The target was a metal-binding protein from Pseudomonadota.

Target sequence: MNRIRCIAITLALPLMATGHNAFATDIEINVAKTPTCGCCTAWVDHLKDRGFNVETRDVTHAELNNIKAKMDIGPGLASCHTAVVDNYFIEGHVHANEIRSLIEDAPNARGLTVPGMPIGSPGMEMGDERDAYETLLVKHDGATETYREHR

Starting nanobody sequence: QVQLVESGGGLVQAGGSLRLSCAASGRTFSLSTMGWFRRAPGKEREFVATIRLIDEVTFYTDSVKGRFTISRDHAKNTVSLQMNSLRPEDTAVYYCAAQNVSIKSKIPKLYDYWGQGTRVTVSA

Co-folded model of the target and the binder:
Amino acid sequence: MNRIRCIAITLALPLMATGHNAFATDIEINVAKTPTCGCCTAWVDHLKDRGFNVETRDVTHAELNNIKAKMDIGPGLASCHTAVVDNYFIEGHVHANEIRSLIEDAPNARGLTVPGMPIGSPGMEMGDERDAYETLLVKHDGATETYREHR
Amino acid sequence: QVQLVESGGGLVQAGGSLRLSCAASGRTFSLSTMGWFRRAPGKEREFVATIRLIDEVTFYTDSVKGRFTISRDHAKNTVSLQMNSLRPEDTAVYYCAAQNVSIKSKIPKLYDYWGQGTRVTVSA
Repeated sequence: MNRIRCIAITLALPLMATGHNAFATDIEINVAKTPTCGCCTAWVDHLKDRGFNVETRDVTHAELNNIKAKMDIGPGLASCHTAVVDNYFIEGHVHANEIRSLIEDAPNARGLTVPGMPIGSPGMEMGDERDAYETLLVKHDGATETYREHR
Repeated sequence: QVQLVESGGGLVQAGGSLRLSCAASGRTFSLSTMGWFRRAPGKEREFVATIRLIDEVTFYTDSVKGRFTISRDHAKNTVSLQMNSLRPEDTAVYYCAAQNVSIKSKIPKLYDYWGQGTRVTVSA
């Protein structure tokens, strides 16, 4: 009988089945940016390419500054866009892997920032050049600590 | 200035239903999102549900999904929370909140205006 399907050994199958899903849900992140920010858009694309469910809202500079002020993101921590995910802010050009680590580690903190727009950060790729920079964890009292170094 | 006033709280048996209302007054033209947070005794304020006013897109915390429905009444500048299949763990003070800038978020600091709260008690 050349119909192997019938024999299926059956046995094992059902037991292991499961793939699942980790997580049946993508990570949802909500981004505020100005309409003409090209590096912000490139950062959004970086996240979408890596499986995030990204919603963007174009806001005025005044509205963006108000969002940052509400979350106590001062000038030394600020970048060109501000996002929120779960109970955290994500300020600036933070790598998708760092956002995933933040959610997985779930530290008792306000969020992550990459201040400014370092060359070579996600959305700021400019050929082979790369600034050294840090992704900072911002604690509830406003102090920062290095979350990841980038060389 | 925007003022938010909640109503509809009370005591109800487990499995029962309650409908909360939030009336917004003042300079409401700037509001983009309204919603509900709650605080159980001894706990921090937690997100329950929001509705974006321009297109009525809704967002719920997982523990209430399928039981609670947020809706808007344009004529009265009100937002309601229909709470069905209530459980003792839904016992809390429920706060209406509103944002000027619509960024969908569970973070209380992003909400500009808050009501005084209405108490919901669900008895076993």

All structures and outcomes here are computer predictions, and none was measured in an experiment.

Round 1 made the edit S105R in the binder's CDR3, where Ser105 only grazed the target's Val84. The variant ranked far worse than the starting design, which remained the current lead. It could not be placed reliably on the target, perhaps because this position has little room for a long, charged side chain.

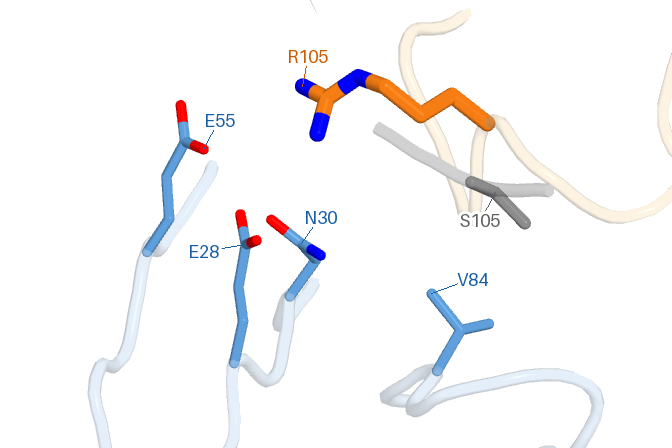
S105R, with the variant laid onto the earlier pose, showing the old side chain in gray, the new one in orange and target Glu28, Asn30, Glu55 and Val84 in blue. Here and below, any dashes link polar atoms that lie close in one sampled model; a bond that most other predictions lack is treated as absent in the text.

Round 2 tried K106T at the next CDR3 position, whose lysine lightly brushed target Asp86 and Asn87. Predicted binding was far worse, and no dependable pose emerged. Such faint contacts hardly explain the loss, though a short, β-branched threonine may bend the loop differently or forfeit an attraction to Asp86.

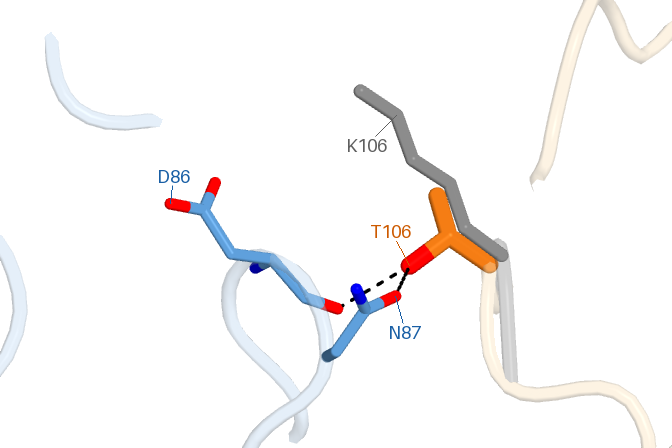
K106T beside target Asp86 and Asn87.

In round 3, F59Y added a hydroxyl to Phe59 of CDR2, which just reached target Glu28. The variant ranked about the same and was not kept. Tyr59 met Glu28 just as lightly, so the hydroxyl apparently added nothing useful.

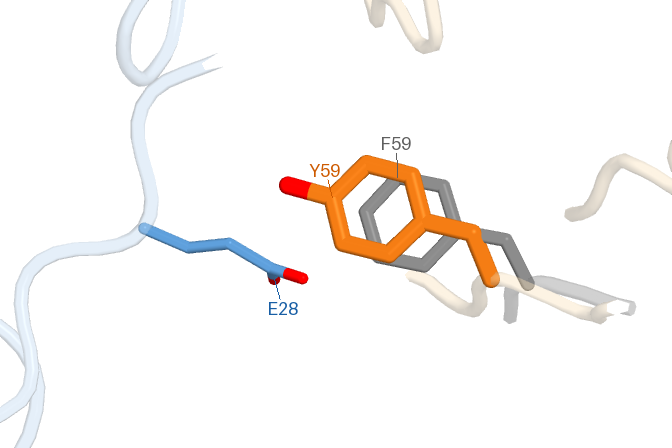
F59Y near target Glu28.

Round 4 used S105F to put an aromatic ring in place of the serine beside target Val84. It underperformed the current lead in silico. Phe105 found no lasting partner. Binder Lys104 and Lys109 gained packing against target Val84 and Met71, respectively, but binder Arg52 lost its salt bridge to target Glu55, and Lys104 lost both its bridge to target Glu28 and its backbone hydrogen bond to Asn30. Together with S105R, this suggests that bulk here displaces the loop.

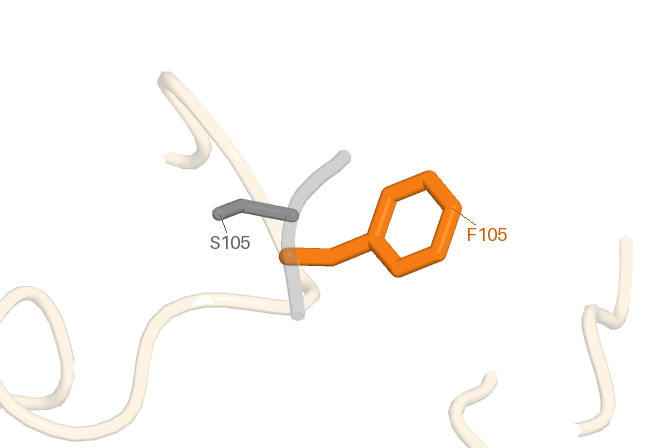
S105F, with the old binder laid onto the new pose and no target residue near enough to draw.

Round 5 reversed a CDR3 charge with K109E. Lys109 had formed a salt bridge with target Asp72 while lying near the target's similarly charged Arg110. The design was predicted to bind far worse. It had no trustworthy pose, and repulsion from Asp72 probably outweighed any attraction to Arg110.

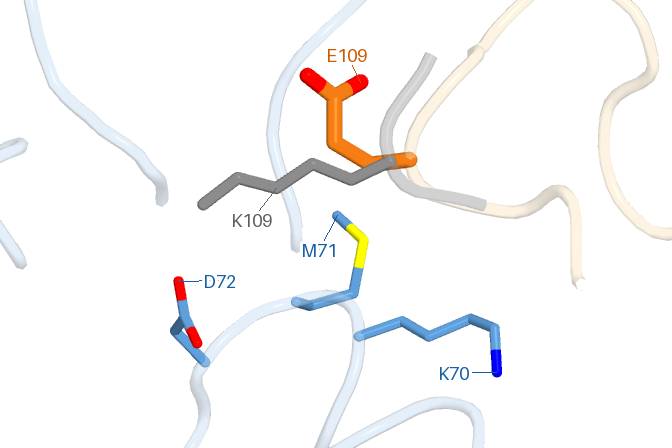
K109E with target Lys70, Met71 and Asp72.

Round 6 combined I107F+L110M in CDR3. Ile107 had rested on target Val84 and Asn87, and Leu110 on Ile67, Lys70 and Met71 of a target helix. The pair ranked far worse, leaving the binder's placement uncertain. Both edits preserved hydrophobicity, which points to a problem of shape, although neither can be blamed individually.

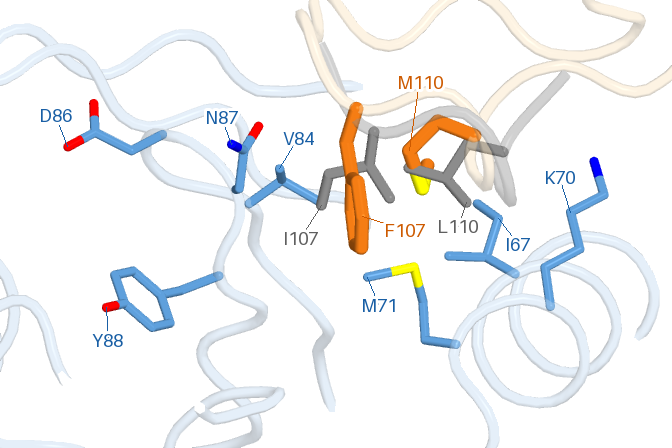
I107F+L110M among target Ile67, Lys70, Met71, Val84 and Asn87.

Round 7 introduced I54D in CDR2, where Ile54 had no consistent contact with the target. This variant outperformed the current lead in silico by a wide margin and replaced it. Asp54 formed a salt bridge with target Arg57, as did the neighbouring binder Asp55. Binder Ser102 gained hydrogen bonds to target Glu63, including a backbone bond, while binder Lys104 lost its bridge to target Glu28. Turning an idle hydrophobic residue into a partner for arginine likely anchored CDR2 and helped CDR3 settle.

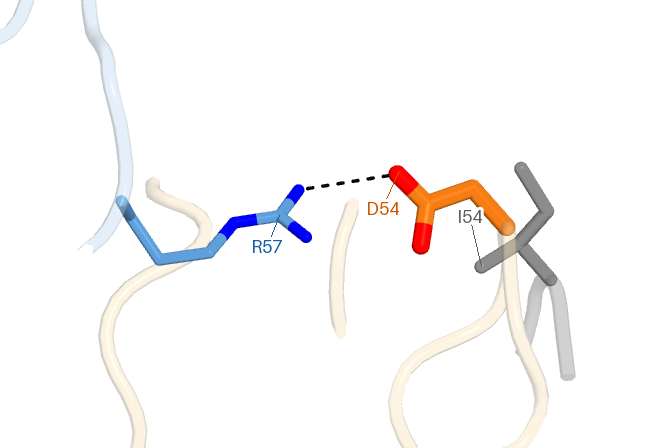
I54D next to target Arg57.

With Asp54 carried forward, round 8 tested S102R in CDR3. Ser102 had hydrogen-bonded to target Arg57 and Glu63. The edit ranked worse. Arg102 made a salt bridge with Glu63 and a hydrogen bond to the backbone of target Asp58, but it also brought positive charge close to Arg57. A small, neutral hydroxyl seems better suited to a spot between opposite charges.

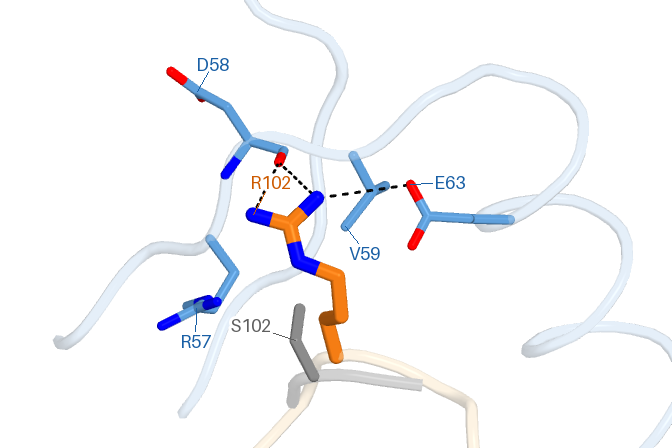
S102R with target Arg57, Asp58, Val59 and Glu63.

Round 9 paired R52Y+L110I. In CDR2, Arg52 had bridged to target Glu55 and lain against target Arg57 despite their shared charge, while Leu110 in CDR3 had touched target Lys70 and Met71. Binding was predicted to be far worse, and the complex had no convincing arrangement. The missing positive charge, the altered branching at position 110, or both could have been responsible.

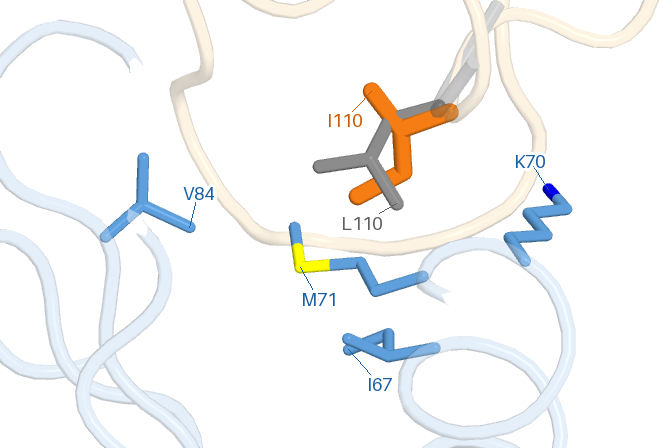
L110I facing target Ile67, Lys70, Met71 and Val84.

In round 10, V101Y enlarged a CDR3 valine that sat against Glu63 and Ile67 on the target helix. The variant underperformed in silico. Tyr101 kept only the Glu63 contact, and binder Ser102 lost its hydrogen bonds to that residue, although binder Lys104 regained its bridge to target Glu28. The ring was probably too large to fit the helix without disturbing its neighbour.

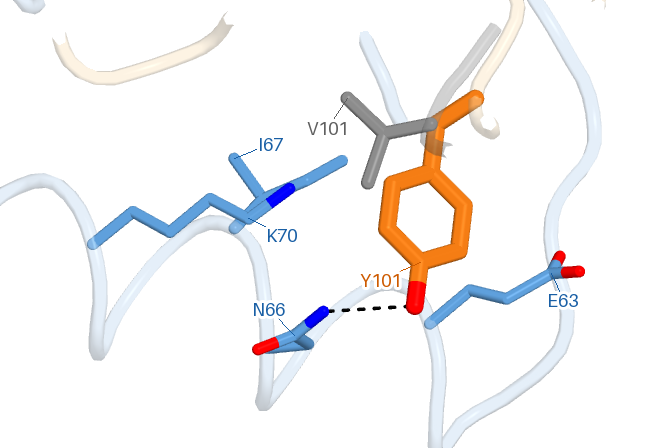
V101Y alongside target Glu63, Asn66, Ile67 and Lys70.

Round 11 applied K104G+L110F in CDR3. Lys104 had leaned on target Asn30, made a backbone hydrogen bond to it and bridged to target Glu55, while Leu110 had covered target Lys70 and Met71. The combination ranked far worse and gave no reliable pose. Glycine may have loosened the loop, or phenylalanine may have crowded the helix, but this round could not separate the two.

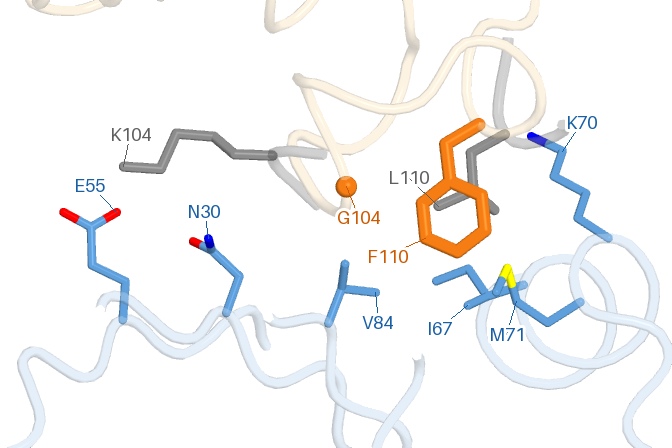
K104G+L110F with target Asn30, Glu55, Ile67, Lys70, Met71 and Val84.

Round 12 brought I103L+K109E into CDR3. Ile103 had nestled against Asn30, Val31, Ala32 and Val84 on the target's strands, and Lys109 had paired with target Asp72. The variant was predicted to bind worse. Leu103 retained the strand contacts and also reached target Ile67, but Glu109 merely skimmed target Lys70. In CDR2, Arg52 stopped packing against target Arg57, and Asp54 and Asp55 lost their bridges to it. Given round 5, the charge reversal is the likelier cause, though I103L was not tested alone.

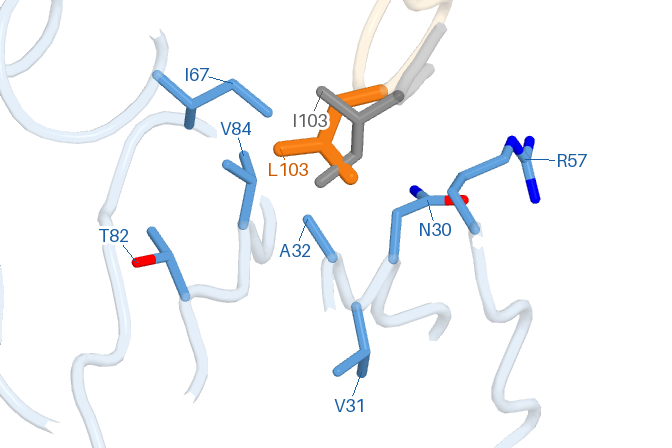
I103L amid target Asn30, Val31, Ala32, Ile67 and Val84.

Round 13 made the CDR3 edits Q99S+K106R. Gln99 had lacked a stable target contact, and Lys106 had only brushed target Asp86 and Asn87. The pair ranked better and joined Asp54 in the current lead. Ser99 lightly touched target Lys70, and Arg106 settled against Asp86 and Asn87, while binder Ser102 lost its hydrogen bond to target Arg57. Arginine's broad, positive guanidinium group may suit that acidic, polar loop, but either edit could have supplied the gain.

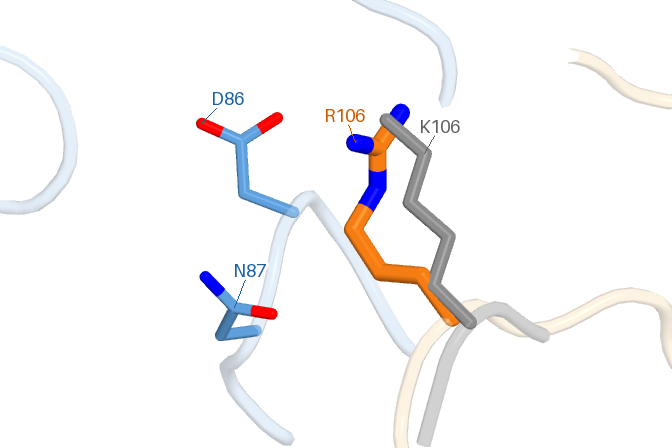
K106R beside target Asp86 and Asn87.

Round 14 tested K109R, exchanging the CDR3 lysine that bridged to target Asp72 for another basic residue. Predicted binding was essentially unchanged, so the current lead kept Lys109. Arg109 preserved the bridge, stayed near target Arg110 and added a hydrogen bond to the backbone of target Lys70. Binder Ser102 recovered its bond to target Arg57, and binder Ile107 reached target Met71. Positive charge here seems to matter more than these extra contacts.

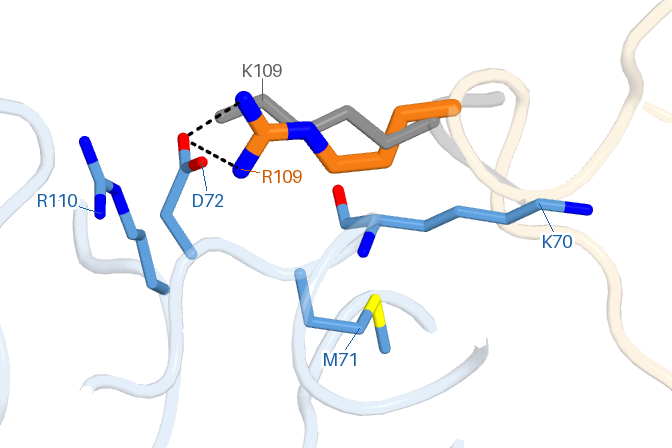
K109R with target Lys70, Met71, Asp72 and Arg110.

In round 15, K104L removed the charge of the CDR3 lysine that lay against target Asn30 and bridged to target Glu55. The variant outperformed the current lead in silico and took its place. Leu104 kept only the backbone hydrogen bond to Asn30. In the binder's framework, Lys65 gained a salt bridge with target Glu28, though Asp62 also drew near that like charge. Binder Val101 gained packing against target Asn66, while binder Ile103 and Ile107 lost theirs against target Arg57 and Tyr88, respectively. These mixed changes do not clearly explain the gain, but leucine may have allowed a more favorable seating while preserving the backbone bond.

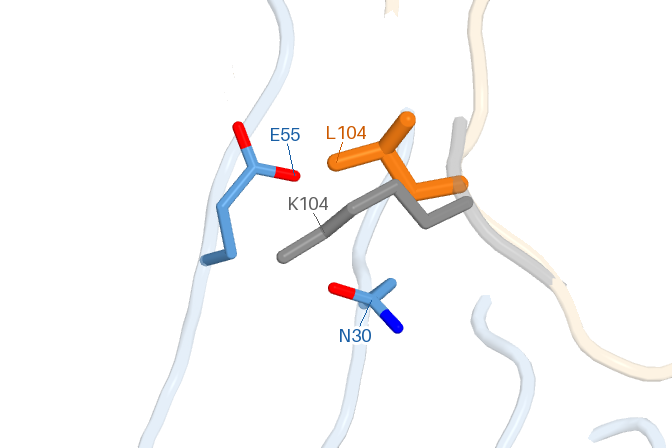
K104L near target Asn30 and Glu55.

Round 16 combined D54S+N100T. Asp54 in CDR2 had bridged to target Arg57, and Asn100 in CDR3 had hydrogen-bonded to target Asn66 and Lys70. The design ranked worse and was set aside. Ser54 and Thr100 only grazed those partners, and binder Val101 lost contact with Asn66, although binder Ile107 regained target Tyr88. Each edit removed specific polar interactions, so both may have contributed.

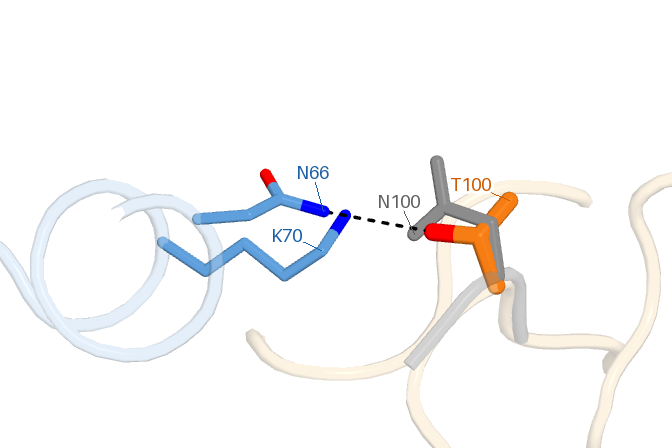
N100T next to target Asn66 and Lys70.

The best design overall came from round 15 and carried I54D+Q99S+K104L+K106R. It ranked far better than the starting nanobody, and its interface was predicted with confidence.

Final sequence: QVQLVESGGGLVQAGGSLRLSCAASGRTFSLSTMGWFRRAPGKEREFVATIRLDDEVTFYTDSVKGRFTISRDHAKNTVSLQMNSLRPEDTAVYYCAASNVSILSRIPKLYDYWGQGTRVTVSA

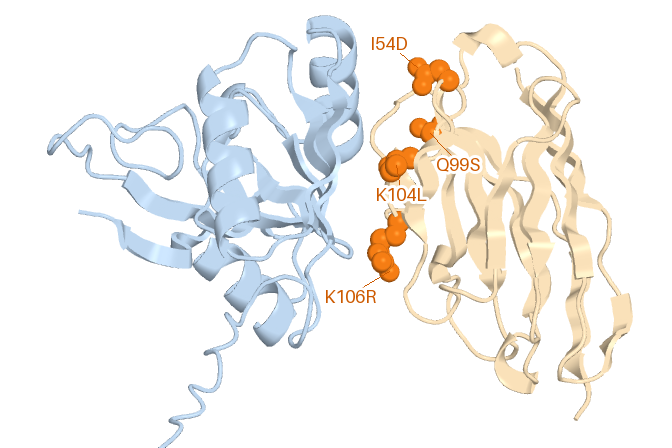
The whole final complex, with the target in pale blue, the binder in pale orange and the side chains that differ from the start as orange spheres.

Against this target, the predictions favor a CDR3 that presents compact aliphatic side chains: Val101 and Leu110 on the target helix, Ile103 on the strands around Ala32 and Val84, and Ile107 beside Val84 and Asn87. Small polar residues complete the fit, with binder Asn100 bonding to target Asn66 and Lys70, and binder Ser102 lying between target Arg57 and Glu63. At binder position 104, leucine is preferred to lysine, and the backbone bond to target Asn30 appears to count for more than a salt bridge.

Around that core, the predictions favor matched charges. The clearest gain came from aspartate at binder position 54, which joined binder Asp55 in facing target Arg57. Binder Arg52 pairs with target Glu55, binder Asp112 with target Lys70, and lysine or arginine at binder position 109 with target Asp72, while a long basic residue at position 106 suits target Asp86. In the binder, the predictions argue against bulk at positions 101 and 105, arginine at 102, threonine at 106 and negative charge at 109. Leu110 is also best left in place, since every variant that replaced it ranked far worse, although each carried a second edit.